# Side-chain changes in a minibinder against an Ectocarpus enzyme

The binder covers a mostly helical surface on a putative gamma-glutamylcyclotransferase from Ectocarpus. Aromatic and aliphatic side chains share this surface with charged ones, most of them acidic, and neighbouring loops complete the site.

Target sequence: MEDAAPVGAAAASAASPSAADGHGEDTPLFVYGTLMNEKVLFALLKRVPSTRKANLSGYHRFRIKDHVFPAIRPREGGGVEGLLMTGLDAREKLIFDLFEDEDYHKVDVQVKVEACEDATQTATCYVWNASAEDQLYETWEPTRHFTEDGPVPDYVAMVERFSKEIQEEGLLENTSTAVDVAA

Starting binder, 90 residues: MTIVSFGGPRVFLEPELIYLEGIYVEINGEIVPLSDVPFEDIEEIKRIDKTVLIILKDGTIVLLTFNSEEQAKEVVIAMFKARFKYEKSR

A model of the two together, with the target as the first chain:
Amino acid sequence: MEDAAPVGAAAASAASPSAADGHGEDTPLFVYGTLMNEKVLFALLKRVPSTRKANLSGYHRFRIKDHVFPAIRPREGGGVEGLLMTGLDAREKLIFDLFEDEDYHKVDVQVKVEACEDATQTATCYVWNASAEDQLYETWEPTRHFTEDGPVPDYVAMVERFSKEIQEEGLLENTSTAVDVAA
Amino acid sequence: MTIVSFGGPRVFLEPELIYLEGIYVEINGEIVPLSDVPFEDIEEIKRIDKTVLIILKDGTIVLLTFNSEEQAKEVVIAMFKARFKYEKSR
């Protein structure tokens, strides 16, 4: 993920904790790449979170050189079809942060949920860093670039091993430091 | 295939390998430095207390002992992340 958040979409950077809840993060996650795949989600979390179809305007979904997973960056007139993922607890959000590498950063974006035509909803999104944008090209399409007869099985196996390794370290028991502490 | 490390290790994570300073191993009776540990050669990485074990596919075991369990946890998690990034880019 990259840091070049759109100015309006990146305002708050989702670091503003809910005043009603000092622990949980109520902001849903917008996913647009390999995290849309239920096998990947199960490998990572041991469950499949609730999702709804959603669209993000003002971004384009790129292929990344030498990677099977995509990235998004701001692009006037662009659009990304993805999923709004809800019901993640703080532990699961930390797992996603570890899963996403340092080439991404989190941004608050406005997404339009399918069937909720007049409203946008704020969601956290992993956006590719501007410093690495020379690796991006073309358009990433899940049905062409992340298929069951292609990279999905090997990718799922990698995710399963990574998830097991991280969780066996008791990471979440030792990572009670909330990311919002030092804003 | 047993490896004994000497001194405190300095660990650097590069895109395709773990770079070690101060680690020496015995191979066929000869003491040689072990500086480059490609992720492709690693079978397993794990931690026991203050020690990180890197188990290579050829049976070599590298022991890296740190000053505290907390430091070893930070290092091993960083190694897991770096190897995962490498594997995603193959």

All structures here are models, and each effect on binding is judged by computation, not measured.

At the start, the binder engages mainly through one helix. Its F80 and F84 lie against the target stretch from M158 to I166, its V76 and I77 meet target E169, and its K85 pairs with target E102 and D103. Each trial makes one or more changes to the parent, the best binder so far, and is compared with it.

1. R83→E has a strongly negative predicted effect. In the parent, this helix arginine forms a salt bridge with target E165 while sitting near the like charge of target R161. Glutamate gives up the bridge and puts a negative charge beside E165, so repulsion plausibly contributes. The pose also shifts.

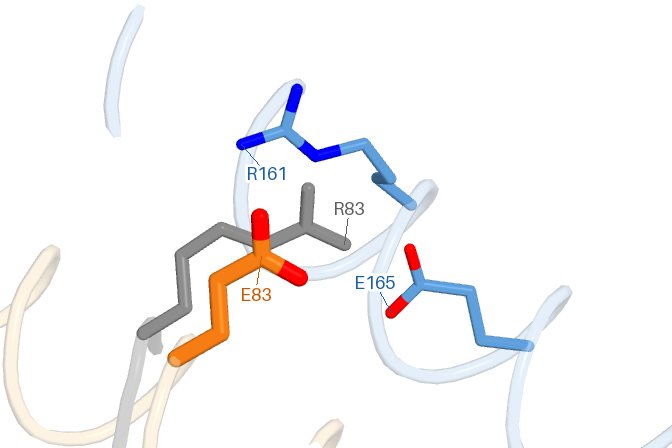
R83→E beside target R161 and E165, with the old side chain gray, the new one orange and target residues blue. These views use one predicted model apiece and draw its polar contacts as dashes; the text counts only contacts that most of the models share.

2. For R83→N/R90→N, the predicted effect is strongly negative. Asparagine cannot reproduce the salt bridge from R83 to target E165, while the terminal R90 only grazes target D66 in the parent. The model cannot place this variant reliably, so there are no new contacts to interpret.

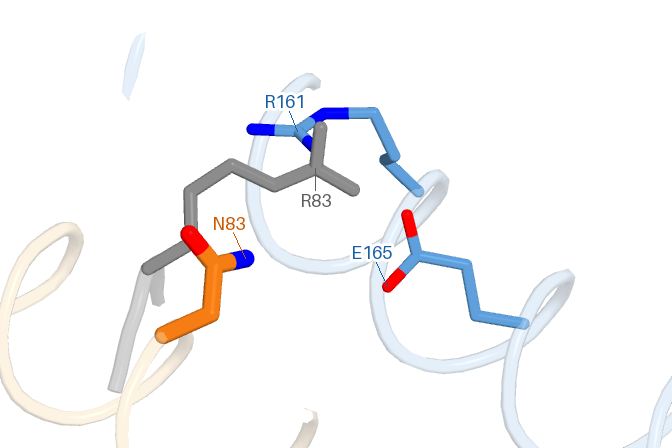
R83→N with target R161 and E165.

3. K73→R/R83→A comes out strongly negative in the prediction. At helix position 73, lysine hardly reaches target E169, whereas arginine rests against it and hydrogen-bonds to its backbone. Alanine at 83 keeps no lasting contact. Losing R83 may outweigh the new bond, though the two changes are not separated.

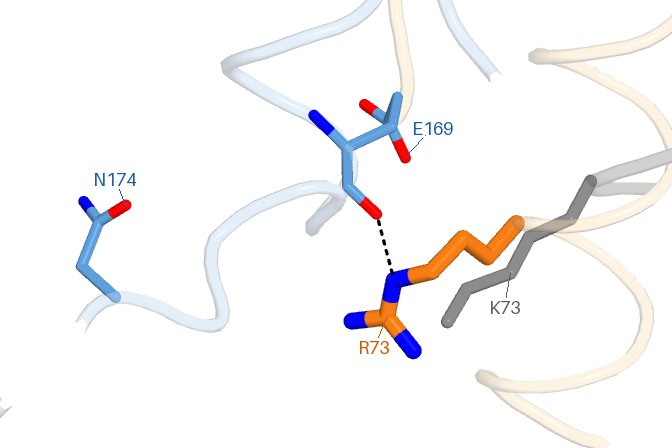
K73→R with target E169 and N174.

4. Q71→A/K81→R has a positive predicted effect and becomes the parent. Helix position 71 has no stable target contact before or after. Arginine at 81 keeps the lysine's packing against target L98 and F162 and, in a shifted pose, adds hydrogen bonds to the backbone of target D97, L98 and E100. Its broad guanidinium group can donate to several carbonyls at once, a likely source of the gain, although A71 may contribute.

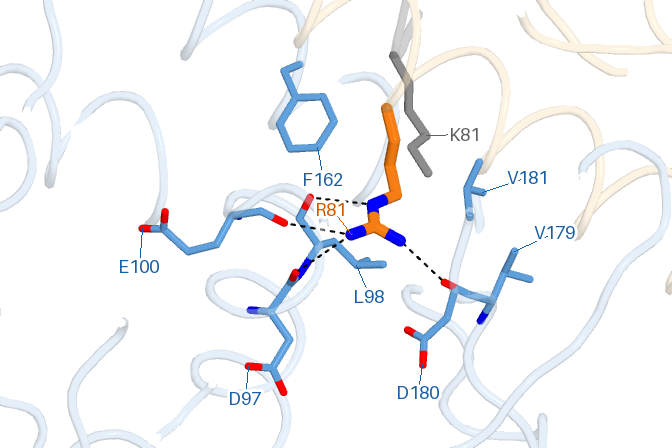
K81→R with target residues including D97, L98, E100 and F162.

5. With L13→E/F84→W, the predicted effect is sharply negative. Strand residue 13 loses its packing against target V7. Tryptophan at 84 keeps the phenylalanine's partners, target F99, M158, V159 and F162, and adds contact with Y155 and a hydrogen bond to the F99 backbone. However, the pose moves, and binder R81 lets go of target D97, E100 and F162. The larger ring may gain contacts at its neighbour's expense, but E13 could also be responsible.

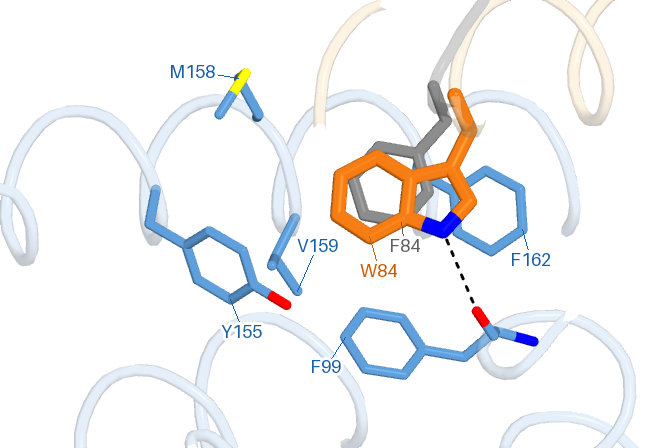
F84→W with target F99, Y155, M158, V159 and F162.

6. The predicted effect of E74→V/R83→I is strongly negative. Valine gives helix position 74 new contacts with V179 and V181 in the target's tail, isoleucine at 83 finds no steady partner, and binder R81 loses its bond to target D97. In this parent R83 lies near target R161 without bridging to E165, so a lost salt bridge cannot explain every setback involving position 83.

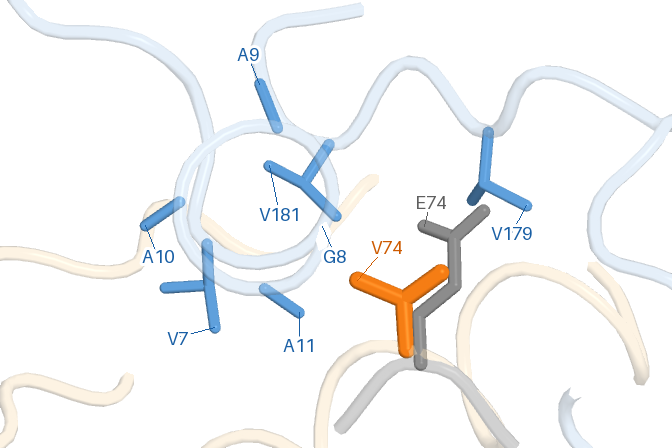
E74→V with target V7 through A11, V179 and V181.

7. K73→Q gives a positive predicted effect and is carried forward. Where lysine only brushes target E169, glutamine packs against it and hydrogen-bonds to both its side chain and its backbone, with some adjustment of the pose. Because it comes alone, this change earns the credit. An amide can both donate and accept hydrogen bonds, which probably suits this spot better than a positive charge that forms no salt bridge.

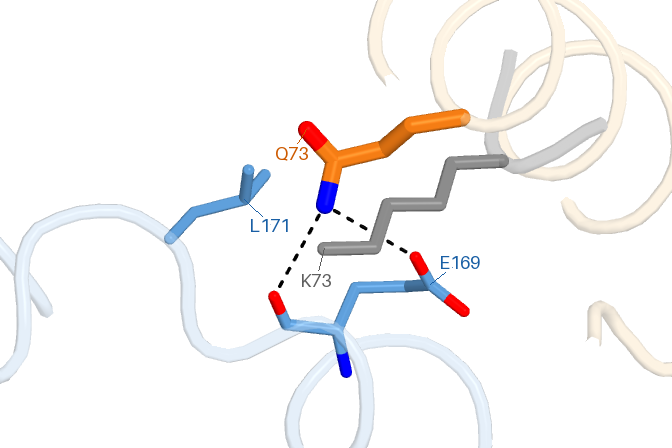
K73→Q with target E169 and L171.

8. E43→D/S89→H is predicted to have a large negative effect. Strand residue 43 makes no sustained target contact in either form. Near the helix end, S89 skims target D66 and H67, while histidine packs against H67 and hydrogen-bonds to it. The pose shifts and other contacts appear, so the contacts do not explain the decline.

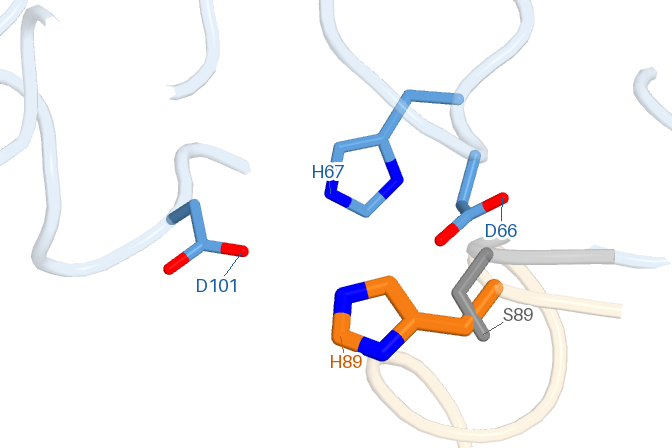
S89→H with target D66, H67 and D101.

9. Q73→N/S89→P yields a strongly negative predicted effect. The shorter amide at 73 leaves target E169 for G170 and L172, and binder R47, V76 and I77 also lose their contacts with E169. Proline at 89 meets target V68 and M158 but cannot donate a helical backbone hydrogen bond. Either the shorter reach or a distorted helix end could lie behind the altered pose.

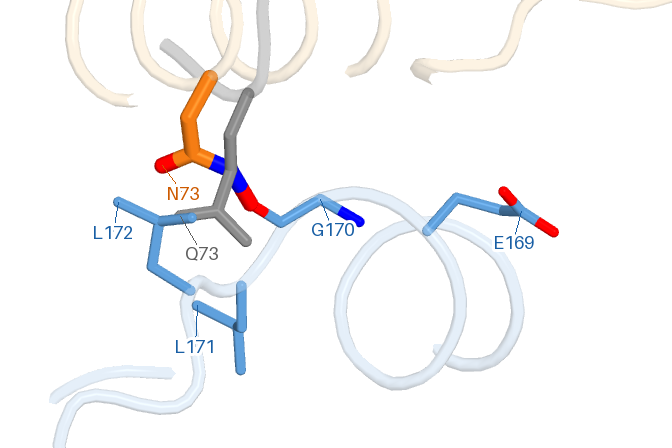
Q73→N with target E169, G170, L171 and L172.

10. For F12→L/A78→P, the predicted effect is negative. Strand residue 12 loses a faint contact with target V7, and residue 78, previously just grazing target A10, now rests on V7. Binder I77 loses its packing against target I166. A proline in the middle of the binding helix may disturb it, though its role is not isolated.

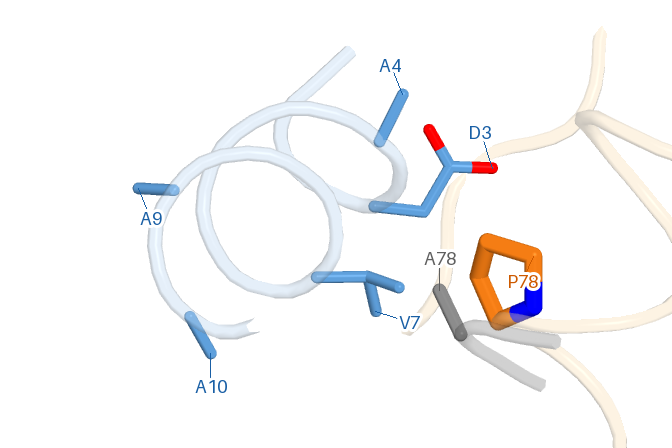
A78→P with target D3, A4, V7, A9 and A10.

11. A71→E is neutral in the prediction, so the parent keeps alanine. Neither side chain holds on to the target. This tolerance supports the idea that R81 drives the gain in trial 4, without proving it.

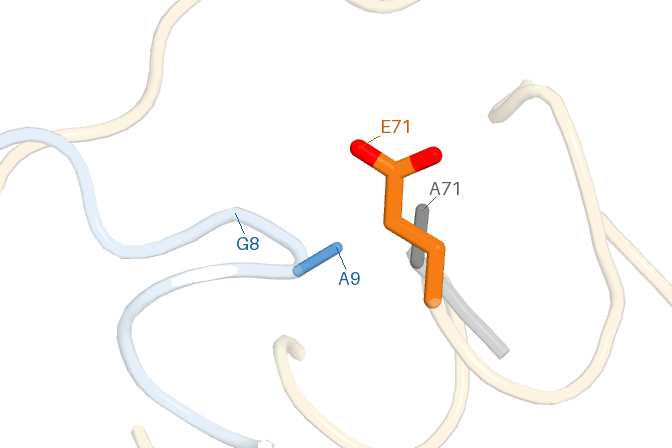
A71→E with target G8 and A9.

12. F6→P leaves predicted binding about the same and is not kept. The pose shifts, but this loop position has no regular target partner with either residue, which probably explains the tolerance.

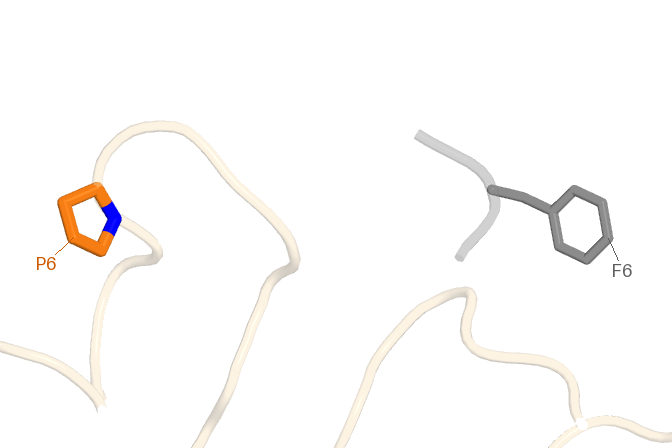
F6→P, with the old binder laid onto the new pose and no target residue close enough to draw.

13. I3→V has no appreciable predicted effect, and the parent stands. Neither version of this loop residue engages the target. Binder F12 picks up a contact with target A4, without evident benefit.

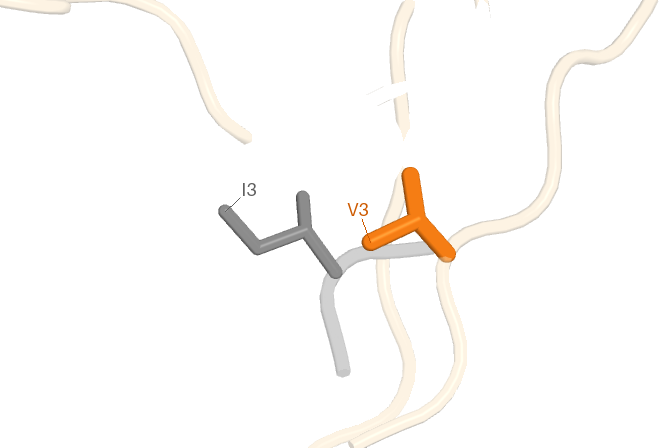
I3→V, with no target residue near enough to show.

14. With F80→M/S89→L, the predicted effect is strongly negative. The ring of F80 lies against target F162, E165 and I166; methionine keeps the last two but trades F162 for E169. Binder Q73 stops packing against target E169, while L89 settles on target H67 and binder R90 gains contacts nearby. A flexible chain may fill the site less well than a flat ring, but L89 may share the blame.

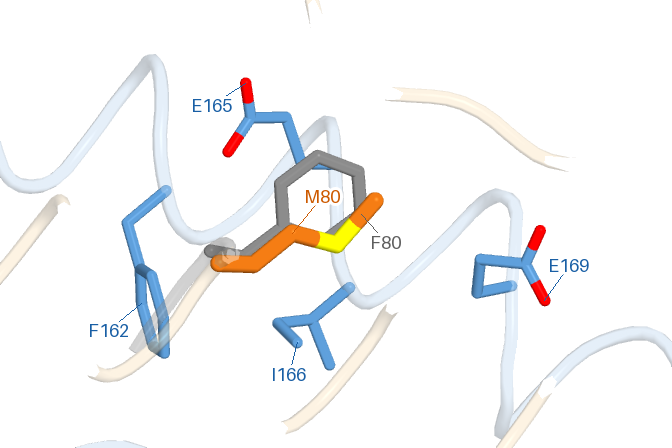
F80→M with target F162, E165, I166 and E169.

15. V76→I/R81→K produces a negative predicted effect. Isoleucine touches target E169 as valine does, although binder Q73 loses its hydrogen bond to that side chain. Lysine at 81 retains the packing against target L98 and F162 but none of arginine's backbone bonds. This agrees with trial 4, though either loss could matter.

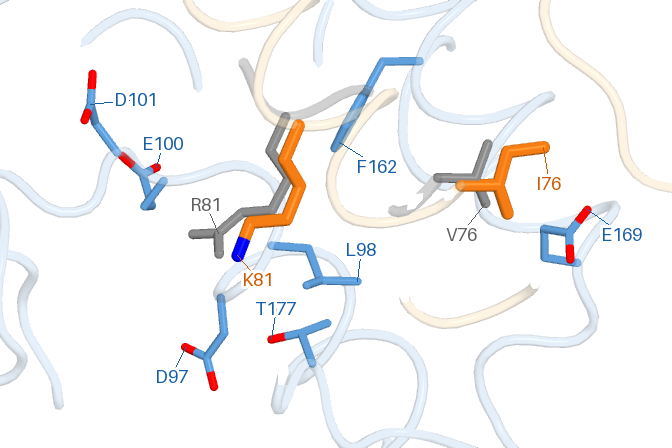
R81→K and V76→I with target residues including D97, L98, E100, F162 and E169.

16. The predicted effect of V75→M/F80→W is strongly negative. In the parent helix, V75 has no stable target contact, while F80 sits against target F162, E165 and I166. Tryptophan may be too bulky there, but the variant has no dependable modelled pose in which to check either change.

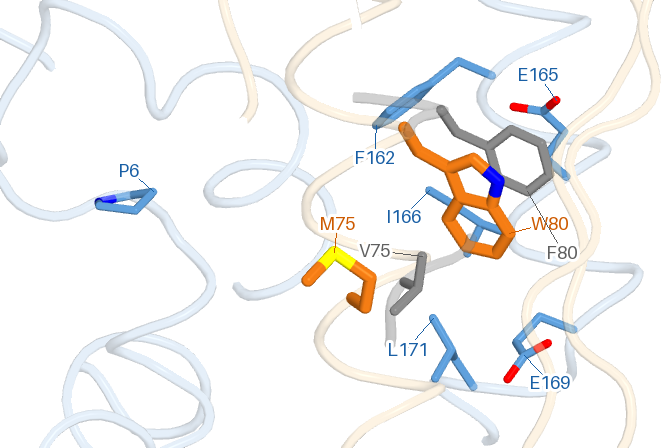
F80→W and V75→M with target P6, F162, E165, I166, E169 and L171.

17. P33→E makes essentially no predicted difference and is not adopted. This strand position has no persistent target contact before or after, so the added charge presumably has little to act on.

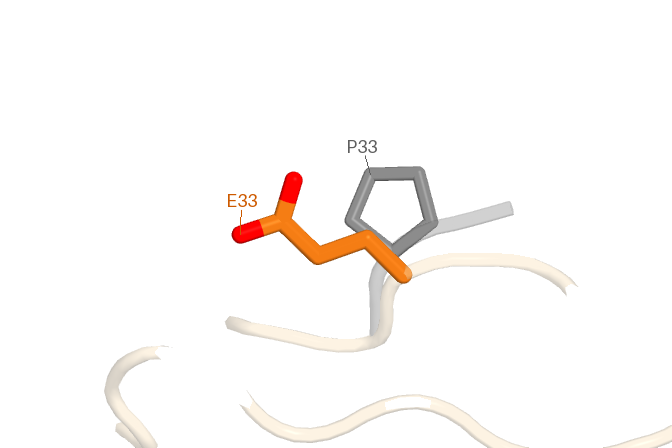
P33→E, with the old binder overlaid on the new pose and no target residue within drawing range.

18. For E74→Q, the predicted effect is neutral, and the parent is retained. Glutamate only skims target A10 and S13, and glutamine makes no steady contact, suggesting that these light touches matter little.

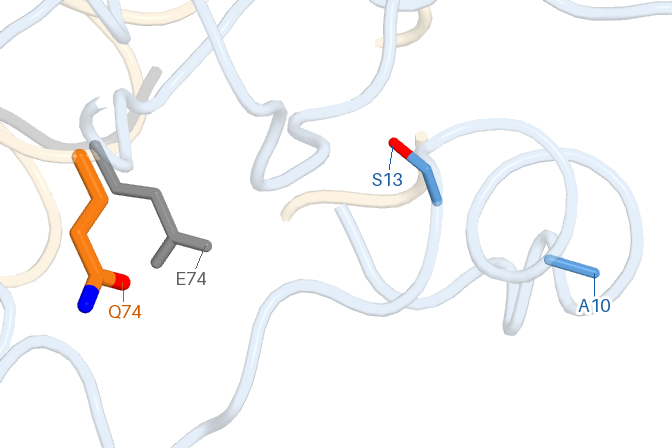
E74→Q with target A10 and S13.

The best design comes from trial 7 and carries Q71→A/K73→Q/K81→R. It is predicted to bind better than the start, and its interface is modelled with confidence.

Final sequence: MTIVSFGGPRVFLEPELIYLEGIYVEINGEIVPLSDVPFEDIEEIKRIDKTVLIILKDGTIVLLTFNSEEAAQEVVIAMFRARFKYEKSR

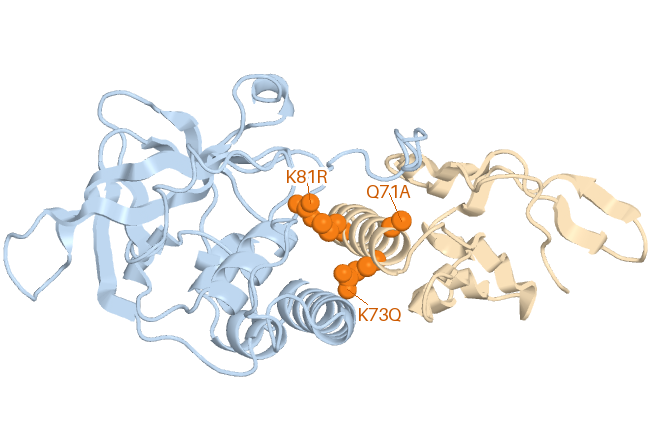
The whole final complex, with the target pale blue, the binder pale orange and the side chains that differ from the start as orange spheres.

Against this target, the predictions favor a helix with a hydrophobic centre and well-placed polar groups around it. Phenylalanines at binder positions 80 and 84 form that centre, together covering target F99, M158, V159, F162, E165 and I166. Arginine appears to suit position 81, where it reaches the backbone of target D97, L98 and E100. Glutamine at 73 is the most clearly supported gain, bonding to target E169 while binder R47 supplies a salt bridge and V76 and I77 supply aliphatic packing. Binder K85 and E87 pair with target D103 and R161 respectively, and binder K88 lies on target F69 and Y155, though these positions are never varied.

The predictions also favor keeping R83, for reasons its contacts leave unclear, and disfavor an acid there. Methionine or tryptophan at 80, tryptophan at 84, asparagine at 73, proline in the helix and larger residues in place of S89 all look best avoided, with the caution that each is tried only alongside another change. Single changes at 3, 6, 33, 71 and 74 make little predicted difference, and extra contacts at the rim do not by themselves signal better predicted binding.